Nanobody binding at a proline loop of a mobile element protein

A proline in a surface loop lies at the centre of this site, with leucine and tryptophan side chains nearby and charged residues around the rim. The target is a mobile element protein from Alphaproteobacteria, possibly a single domain of it. All structures and binding effects described here are computed predictions, not experimental measurements.

Target sequence: MKQYAGIDVSLEYSSVCVVDADGCIVREAKVLSEPDALIAWFAEHGVAMERIGLEACPLSQWLYAGMTKADLAVELIETRHARAAFRTMPVKTDKKDARGIAQLMRLGWFRPVHCKSLPAQEVRALLTARKLIQGKLHDIE

Starting nanobody: QVQLVESGGGLVQAGGSLRLSCAASGFTFSDNNMAWYRQAPGKEREWVAAIDSDGSVTKYADSVKGRFTISRDNAKNTVYLQMNSLKPEDTAVYYCYVYVRESYWGQGTQVTVSA

Predicted structure:
């Protein structure tokens, strides 16, 4: 049975929501905002997540790095994607934020910030260099 | 455009102190949480400290607890990192960080702690 998680990070505690393939909430929790605490929580849950959405925040690179090293299927997502999911939700709470992220993971309606940012930054750097070179050629012509 | 400019790095002997500053512009500083990260040569970037938008909540990596203090001045759009009792293992480039719809990093300031 495939399960999906969303994590809404605050400085001290993160809200975690797990949903099943039908979008039903399986479990919700508050977990200390530290890699070891999140890793231990998912290990104790006993079902491997198909995807874990982590909303970008000041702690997110630290949490993402630790969770990825522990082989959790974590994805960084941008606030704008999380906000789009929230517009379709009737509840406006911290539970809603984690629930919305879990639904994004279940539905595949996301573009990973970390993976997209790294490859996109490399692509943007190459495109910028190409455009600069093309501009210099135009100036010569 | 979001800009973050760190300053205050330098060379210091072990046991010494430094105060880093990060001047922020291009976003509503008082609405956003801020963080410091650092990266030593050959190592992955690691989180150091974070502070919420009004300064009431702070969080520290275990390696710096009790030695480093993060603070902010919302009137000056500046976040600080006071580093006391510095150790050679604190040698790194220190980066200011904010997430405003996407991640923004400063250029970094070098901190070197000699034995």
């Amino acid at each position: 049975m495939k399960q999906y998680a969303g994590i809404d990070v605050s400085l001290e505690y993160s809200s975690v929501c797990v949903v099943d393939a039908d979008g039903c909430i399986v479990r919700e929790a508050k977990v200390l905002s530290e890699p070891d605490a999140l890793i231990a929580w998912f290990a104790e849950h006993g079902v491997a997540m198909e995807r874990i959405g982590l909303e970008a925040c000041p702690l997110s690179q630290w949490l993402y790095a630790g969770m990825t090293k522990a082989d959790l299927a974590v994805e960084l997502i941008e606030t704008r994607h999380a906000r789009a999911a929230f517009r379709t939700m009737p509840v406006k709470t911290d539970k809603k934020d984690a629930r919305g992220i879990a639904q994004l993971m279940r539905l595949g309606w996301f573009r990973p910030v970390h993976c997209k940012s790294l490859p996109a930054q490399e692509v943007r750097a190459l495109l910028t260099a190409r455009k600069l070179i093309q501009g210099k050629l135009h100036d010569i012509e | 455009q979001v800009q973050l400019v760190e300053s205050g790095g330098g060379l210091v002997q072990a046991g010494g102190s430094l105060r880093l500053s990060c001047a922020a512009s291009g976003f509503t500083f008082s609405d956003n949480n801020m963080a410091w990260y650092r990266q030593a040569p050959g190592k992955e970037r690691e989180w150091v400290a974070a502070i919420d938008s009004d300064g009431s909540v702070t969080k520290y990596a275990d390696s710096v607890k009790g030695r480093f203090t993060i603070s902010r001045d919302n009137a000056k759009n500046t976040v600080y990192l006071q580093m006391n009792s510095l150790k050679p293992e604190d040698t790194a480039v220190y980066y200011c960080y904010v997430y405003v719809r996407e991640s923004y990093w400063g250029q970094g300031t070098q901190v070197t702690v000699s034995a």

Numbering is sequential along each chain, with no antibody scheme. At the start, the nanobody's Asn33, Ala35 and Tyr97 gather around target Pro58, and its Tyr37 hydrogen-bonds to that proline's backbone. Framework Trp47 rests on target Leu59 and Trp62. Every replacement is made in the nanobody and compared with the running best, initially this design.

Trial 1. Tyr99Glu, in CDR3, is expected to hurt. The tyrosine lies against target Ala56, Cys57, Glu78 and Thr79 and hydrogen-bonds to the Thr79 backbone. With glutamate, no reliable complex is predicted. Losing the ring while adding an acid near target Glu78 may be unfavorable in this version of the loop.

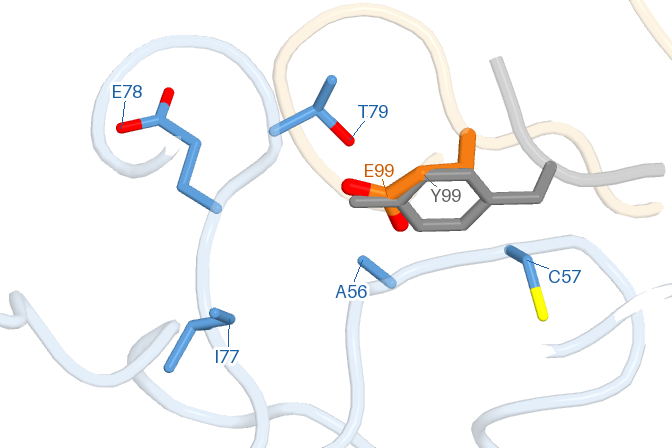
Tyr99Glu beside target Ala56, Cys57, Glu78 and Thr79, with the old side chain gray, the new one orange and target residues blue, as in all close-ups. Dashes in these pictures mark polar contacts in a single prediction; the text counts only contacts that most of the models share.

Trial 2. Asp52Ser and Val57Ile in CDR2, with Arg101Tyr and Ser103Glu in CDR3, are expected to hurt badly. Val57 sits against target Leu11 and Glu12, while the other three only graze the target. The variant has no dependable placement, and no single replacement can be blamed.

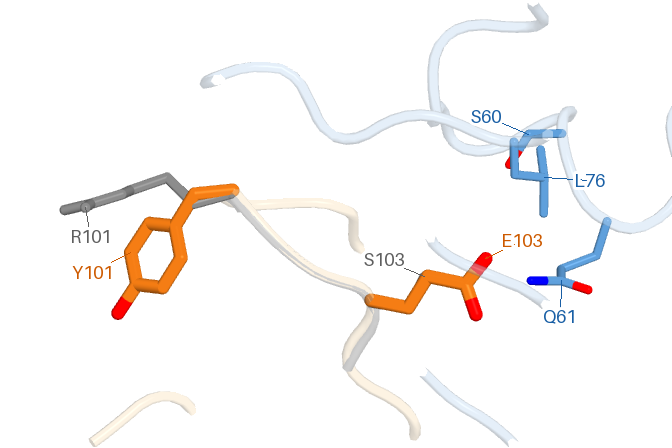
Arg101Tyr and Ser103Glu, overlaid on the earlier pose, with target Ser60, Gln61 and Leu76.

Trial 3. Together, Asn33Phe in CDR1 and Asp52Tyr are expected to hurt greatly. Asn33 contacts target Pro58, and Asp52 brushes target Leu11. Aromatic rings often pack well on proline and leucine, but the predicted binding mode becomes uncertain, perhaps because there is no room for both.

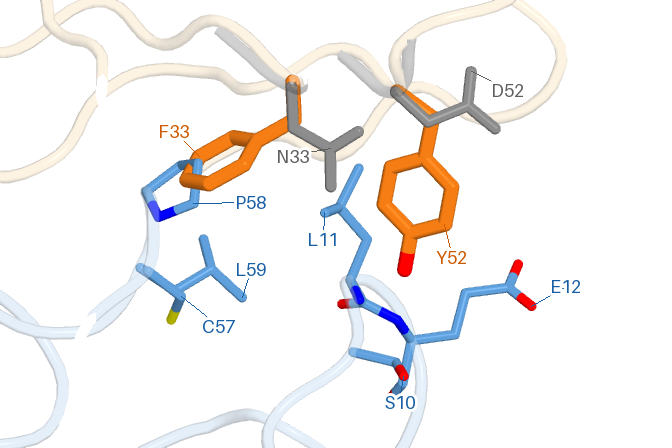
Asn33Phe and Asp52Tyr, overlaid on the earlier pose, near target Leu11, Glu12, Pro58 and Leu59.

Trial 4. Val57Phe alone is expected to hurt severely. Valine fits against target Leu11 and Glu12, whereas phenylalanine leaves the nanobody without a convincing position. The likely inference is that this spot is too tight for a ring.

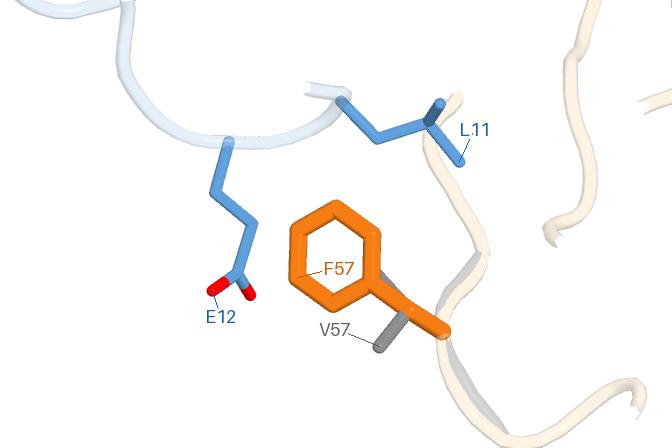
Val57Phe, overlaid on the earlier pose, with target Leu11 and Glu12.

Trial 5. Asn33Glu is expected to help, and it becomes the running best. Glutamate keeps the contact with target Pro58 and also reaches target Leu11, while the nanobody's Lys59 stops packing against target Leu11 and Ser33. No salt bridge appears for Glu33, so the benefit may lie in how its flexible chain fits.

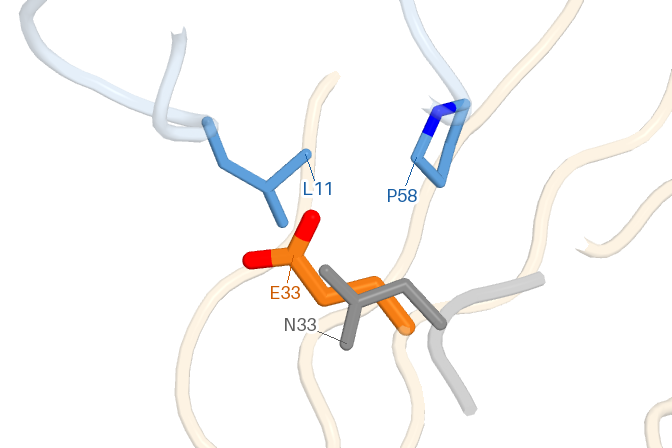
Asn33Glu with target Leu11 and Pro58.

Trial 6. Glu33Asp with Arg101His is expected to make little difference, so the running best stands. The shorter acid touches target Pro58 but no longer Leu11. Histidine removes a positive charge from beside target Arg83 and just grazes Glu78. Elsewhere, the nanobody's Tyr37 gains a hydrogen bond to the target Trp62 backbone and its Tyr99 loses one to the Thr79 backbone, so gains and losses may cancel.

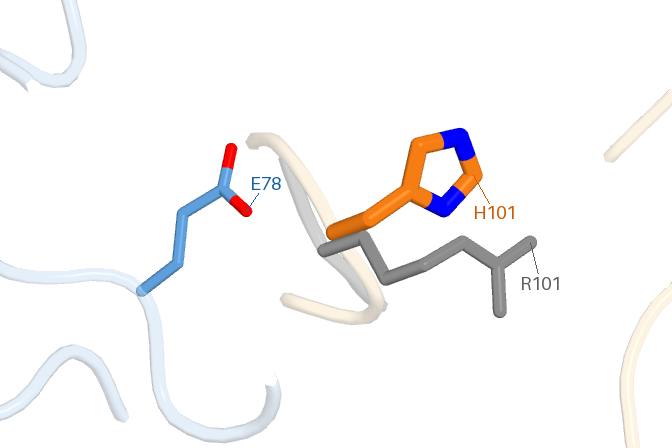
Arg101His near target Glu78, with the old binder overlaid on the new pose.

Trial 7. A large setback in binding is expected from combining Ala50Leu, Val57Glu and Lys59Leu in CDR2 with Glu102Trp in CDR3. Lys59 hydrogen-bonds to the backbone of target Leu11 and Ser33 and forms a salt bridge with Glu34, which leucine cannot do. Glu102 gives up a salt bridge with target Arg80, and Glu57 brings an acid toward target Glu12. No trustworthy complex emerges to separate these possible causes.

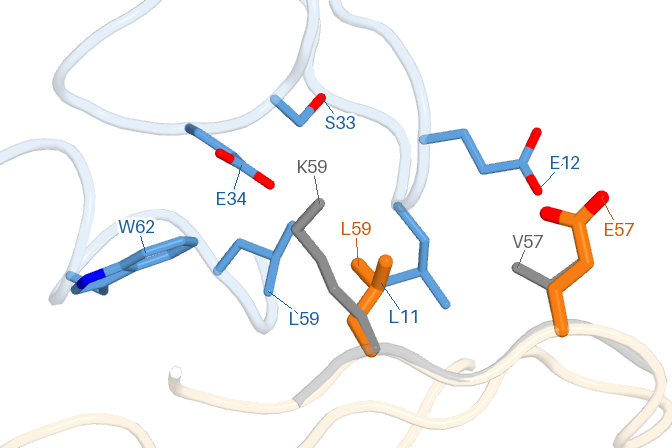
Val57Glu and Lys59Leu, overlaid on the earlier pose, with target Leu11, Glu12, Ser33, Glu34, Leu59 and Trp62.

Trial 8. Ala50Tyr paired with Tyr99Asn is expected to hurt substantially. Ala50 lightly touches target Leu11 and Leu59, while Tyr99 covers target Ala56 and Cys57 and hydrogen-bonds to Thr79. The variant cannot be placed with confidence. Crowding at position 50 is plausible, though the loss of the Tyr99 contacts could also contribute.

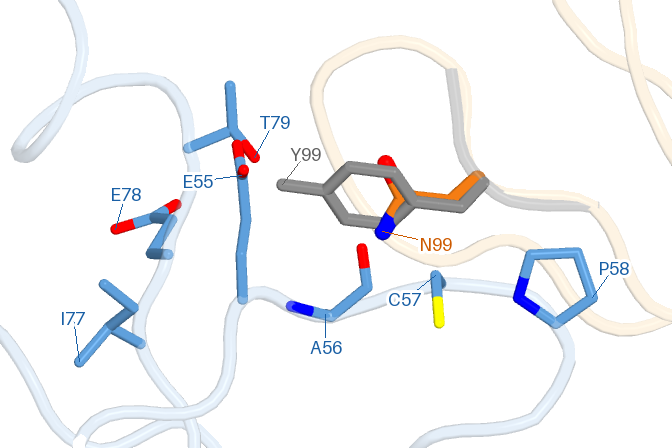
Tyr99Asn, overlaid on the earlier pose, near target Ala56, Cys57, Glu78 and Thr79.

Trial 9. Lys59Thr and Arg101Gln are expected to hurt badly, and the predicted arrangement is again unreliable. Threonine lacks the charge to pair with target Glu34 and probably the length to lie across target Leu59 and Trp62. Arg101 offers only a possible repulsion with target Arg83, so losing the lysine is the likelier cause, although it is not tested alone.

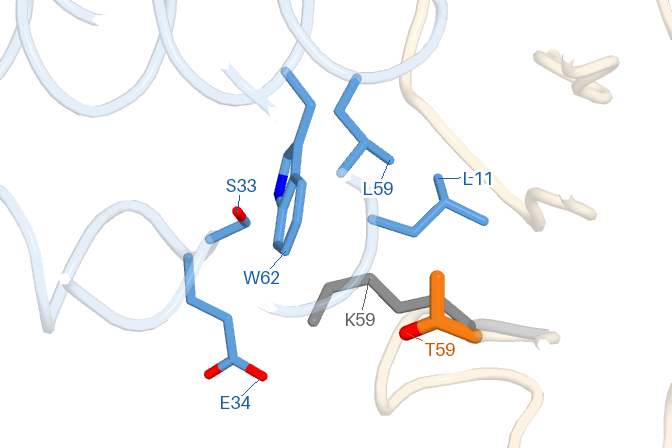
Lys59Thr, overlaid on the earlier pose, with target Leu11, Ser33, Glu34, Leu59 and Trp62.

Trial 10. Val57Thr with Ser103Thr is expected to help, and both are carried forward. Threonine has nearly valine's shape and keeps the packing on target Leu11 and Glu12, where its hydroxyl may suit the partly polar surroundings. Thr103 only skims target Ala56, Glu78 and Val113. The contacts do not clearly explain the gain.

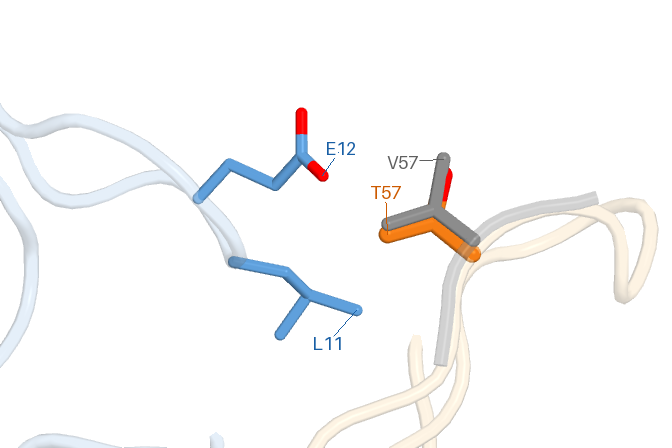
Val57Thr with target Leu11 and Glu12.

Trial 11. Glu33Ile plus Arg101Asp is expected to hurt greatly. Asp101 gains a salt bridge with target Arg83, but Ile33 touches only target Pro58, losing Leu11. The nanobody's Lys59 also trades its hydrogen bond to the target Leu11 backbone for simple packing. The branched side chain may disturb this corner, and a new salt bridge evidently does not guarantee a better prediction.

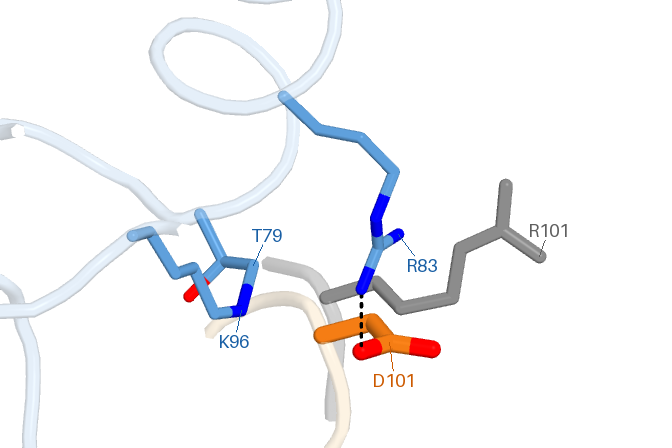
Arg101Asp with target Thr79, Arg83 and Lys96.

Trial 12. Asp52Asn, Tyr99Glu, Arg101Ser and Glu102Arg are jointly expected to help, and all four enter the running best. Asn52 still only brushes target Leu11. Glu99 touches target Ala56 and hydrogen-bonds to Thr79, and Ser101 forms a backbone-to-backbone hydrogen bond with target Arg80. Arg102 gives up a salt bridge with that arginine, but also removes an acid from beside target Glu78. Tyr99Glu is unfavorable alone in trial 1, so its effect appears to depend on its neighbors, possibly on the loss of the acid at 102.

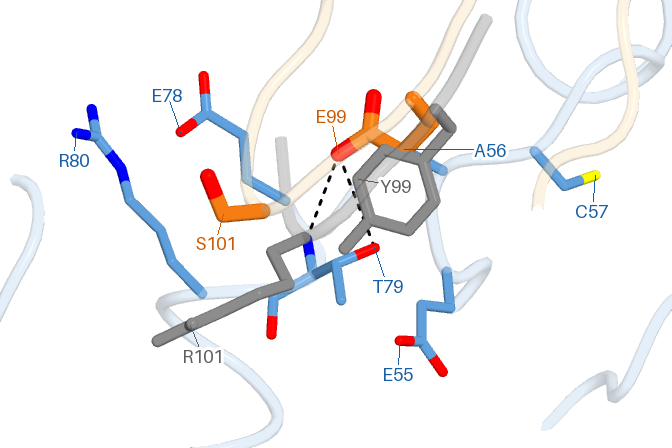
Tyr99Glu and Arg101Ser near target Ala56, Glu78, Thr79 and Arg80.

Trial 13. Binding is expected to benefit from Glu99Ser with Ser101Asn, and the pair is kept. Ser99 hydrogen-bonds to the backbone of target Ala56 in place of the bond to Thr79, and Asn101 preserves the backbone pairing with target Arg80. The nanobody's Arg102 now packs against target Glu78, and its Thr103 hydrogen-bonds to the same residue. A small, neutral residue at 99 may let CDR3 settle closer.

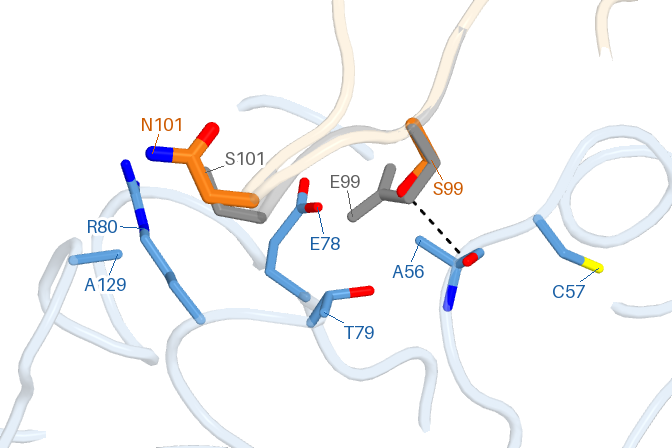
Glu99Ser and Ser101Asn near target Ala56, Glu78, Thr79 and Arg80, with the old binder overlaid on the new pose.

Trial 14. Ser99Tyr, Val100Leu, Asn101Arg and Thr103Ala, all in CDR3, are expected to hurt severely. Tyr99 still touches target Ala56 but loses the hydrogen bond, Arg101 rests on target Glu78 without the backbone pairing to Arg80, and Leu100 makes only glancing contact. Ala103 loses the bonds to target Glu78. Residues that served the starting design seem not to suit the reworked loop, though the blame cannot be divided.

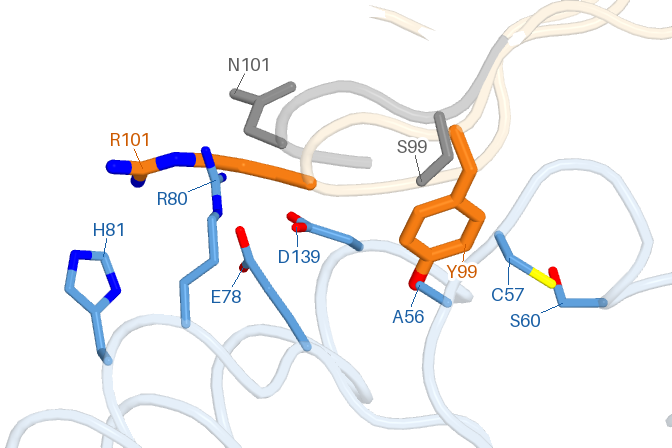
Ser99Tyr and Asn101Arg near target Ala56, Glu78 and Arg80, with the old binder overlaid on the new pose.

Trial 15. Glu33Phe with Arg102Ala is expected to hurt heavily. Glu33 lies against target Pro58 and Arg102 against target Glu78 and Arg80, and without them no credible complex is predicted. The result echoes trial 3, although phenylalanine at 33 is never tested alone.

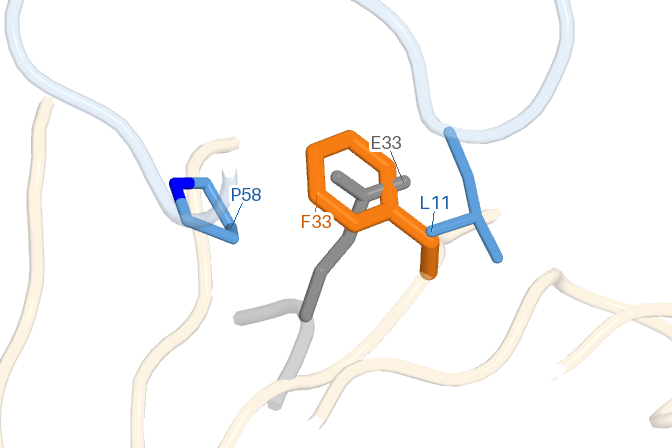
Glu33Phe with target Leu11 and Pro58.

The best design overall comes from trial 13. It carries Asn33Glu, Asp52Asn, Val57Thr, Tyr99Ser, Arg101Asn, Glu102Arg and Ser103Thr, has a confidently modelled interface, and is expected to bind far better than the start.

Final nanobody: QVQLVESGGGLVQAGGSLRLSCAASGFTFSDNEMAWYRQAPGKEREWVAAINSDGSTTKYADSVKGRFTISRDNAKNTVYLQMNSLKPEDTAVYYCYVSVNRTYWGQGTQVTVSA

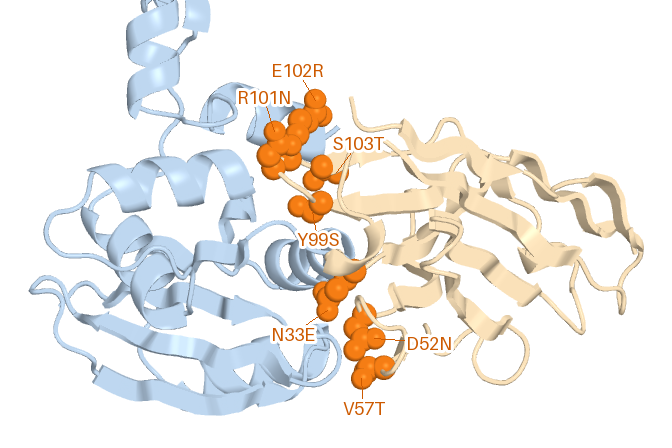
The final complex, with the target pale blue, the binder pale orange and side chains that differ from the start as orange spheres.

The predictions favor a binder that surrounds target Pro58 with Glu33, Ala35, Tyr37 and Tyr97, lays Trp47 on target Leu59 and Trp62, and rests Trp105 on target Gln61. Of these positions only 33 is varied, and it does best with glutamate, with aspartate apparently tolerated. In CDR2 they favor a compact threonine at 57 against target Leu11 and Glu12, and lysine at 59, which combines a backbone hydrogen bond, packing and a salt bridge with target Glu34.

In CDR3 the predictions favor a set of polar residues acting together: Ser99 bonded to the target Ala56 backbone, Asn101 paired with the Arg80 backbone, and Arg102 and Thr103 against target Glu78. The clearest thing to avoid is an aromatic ring at 57. Phenylalanine or isoleucine at 33, bulk at 50 and loss of Lys59 also accompany large predicted losses, though always alongside other replacements.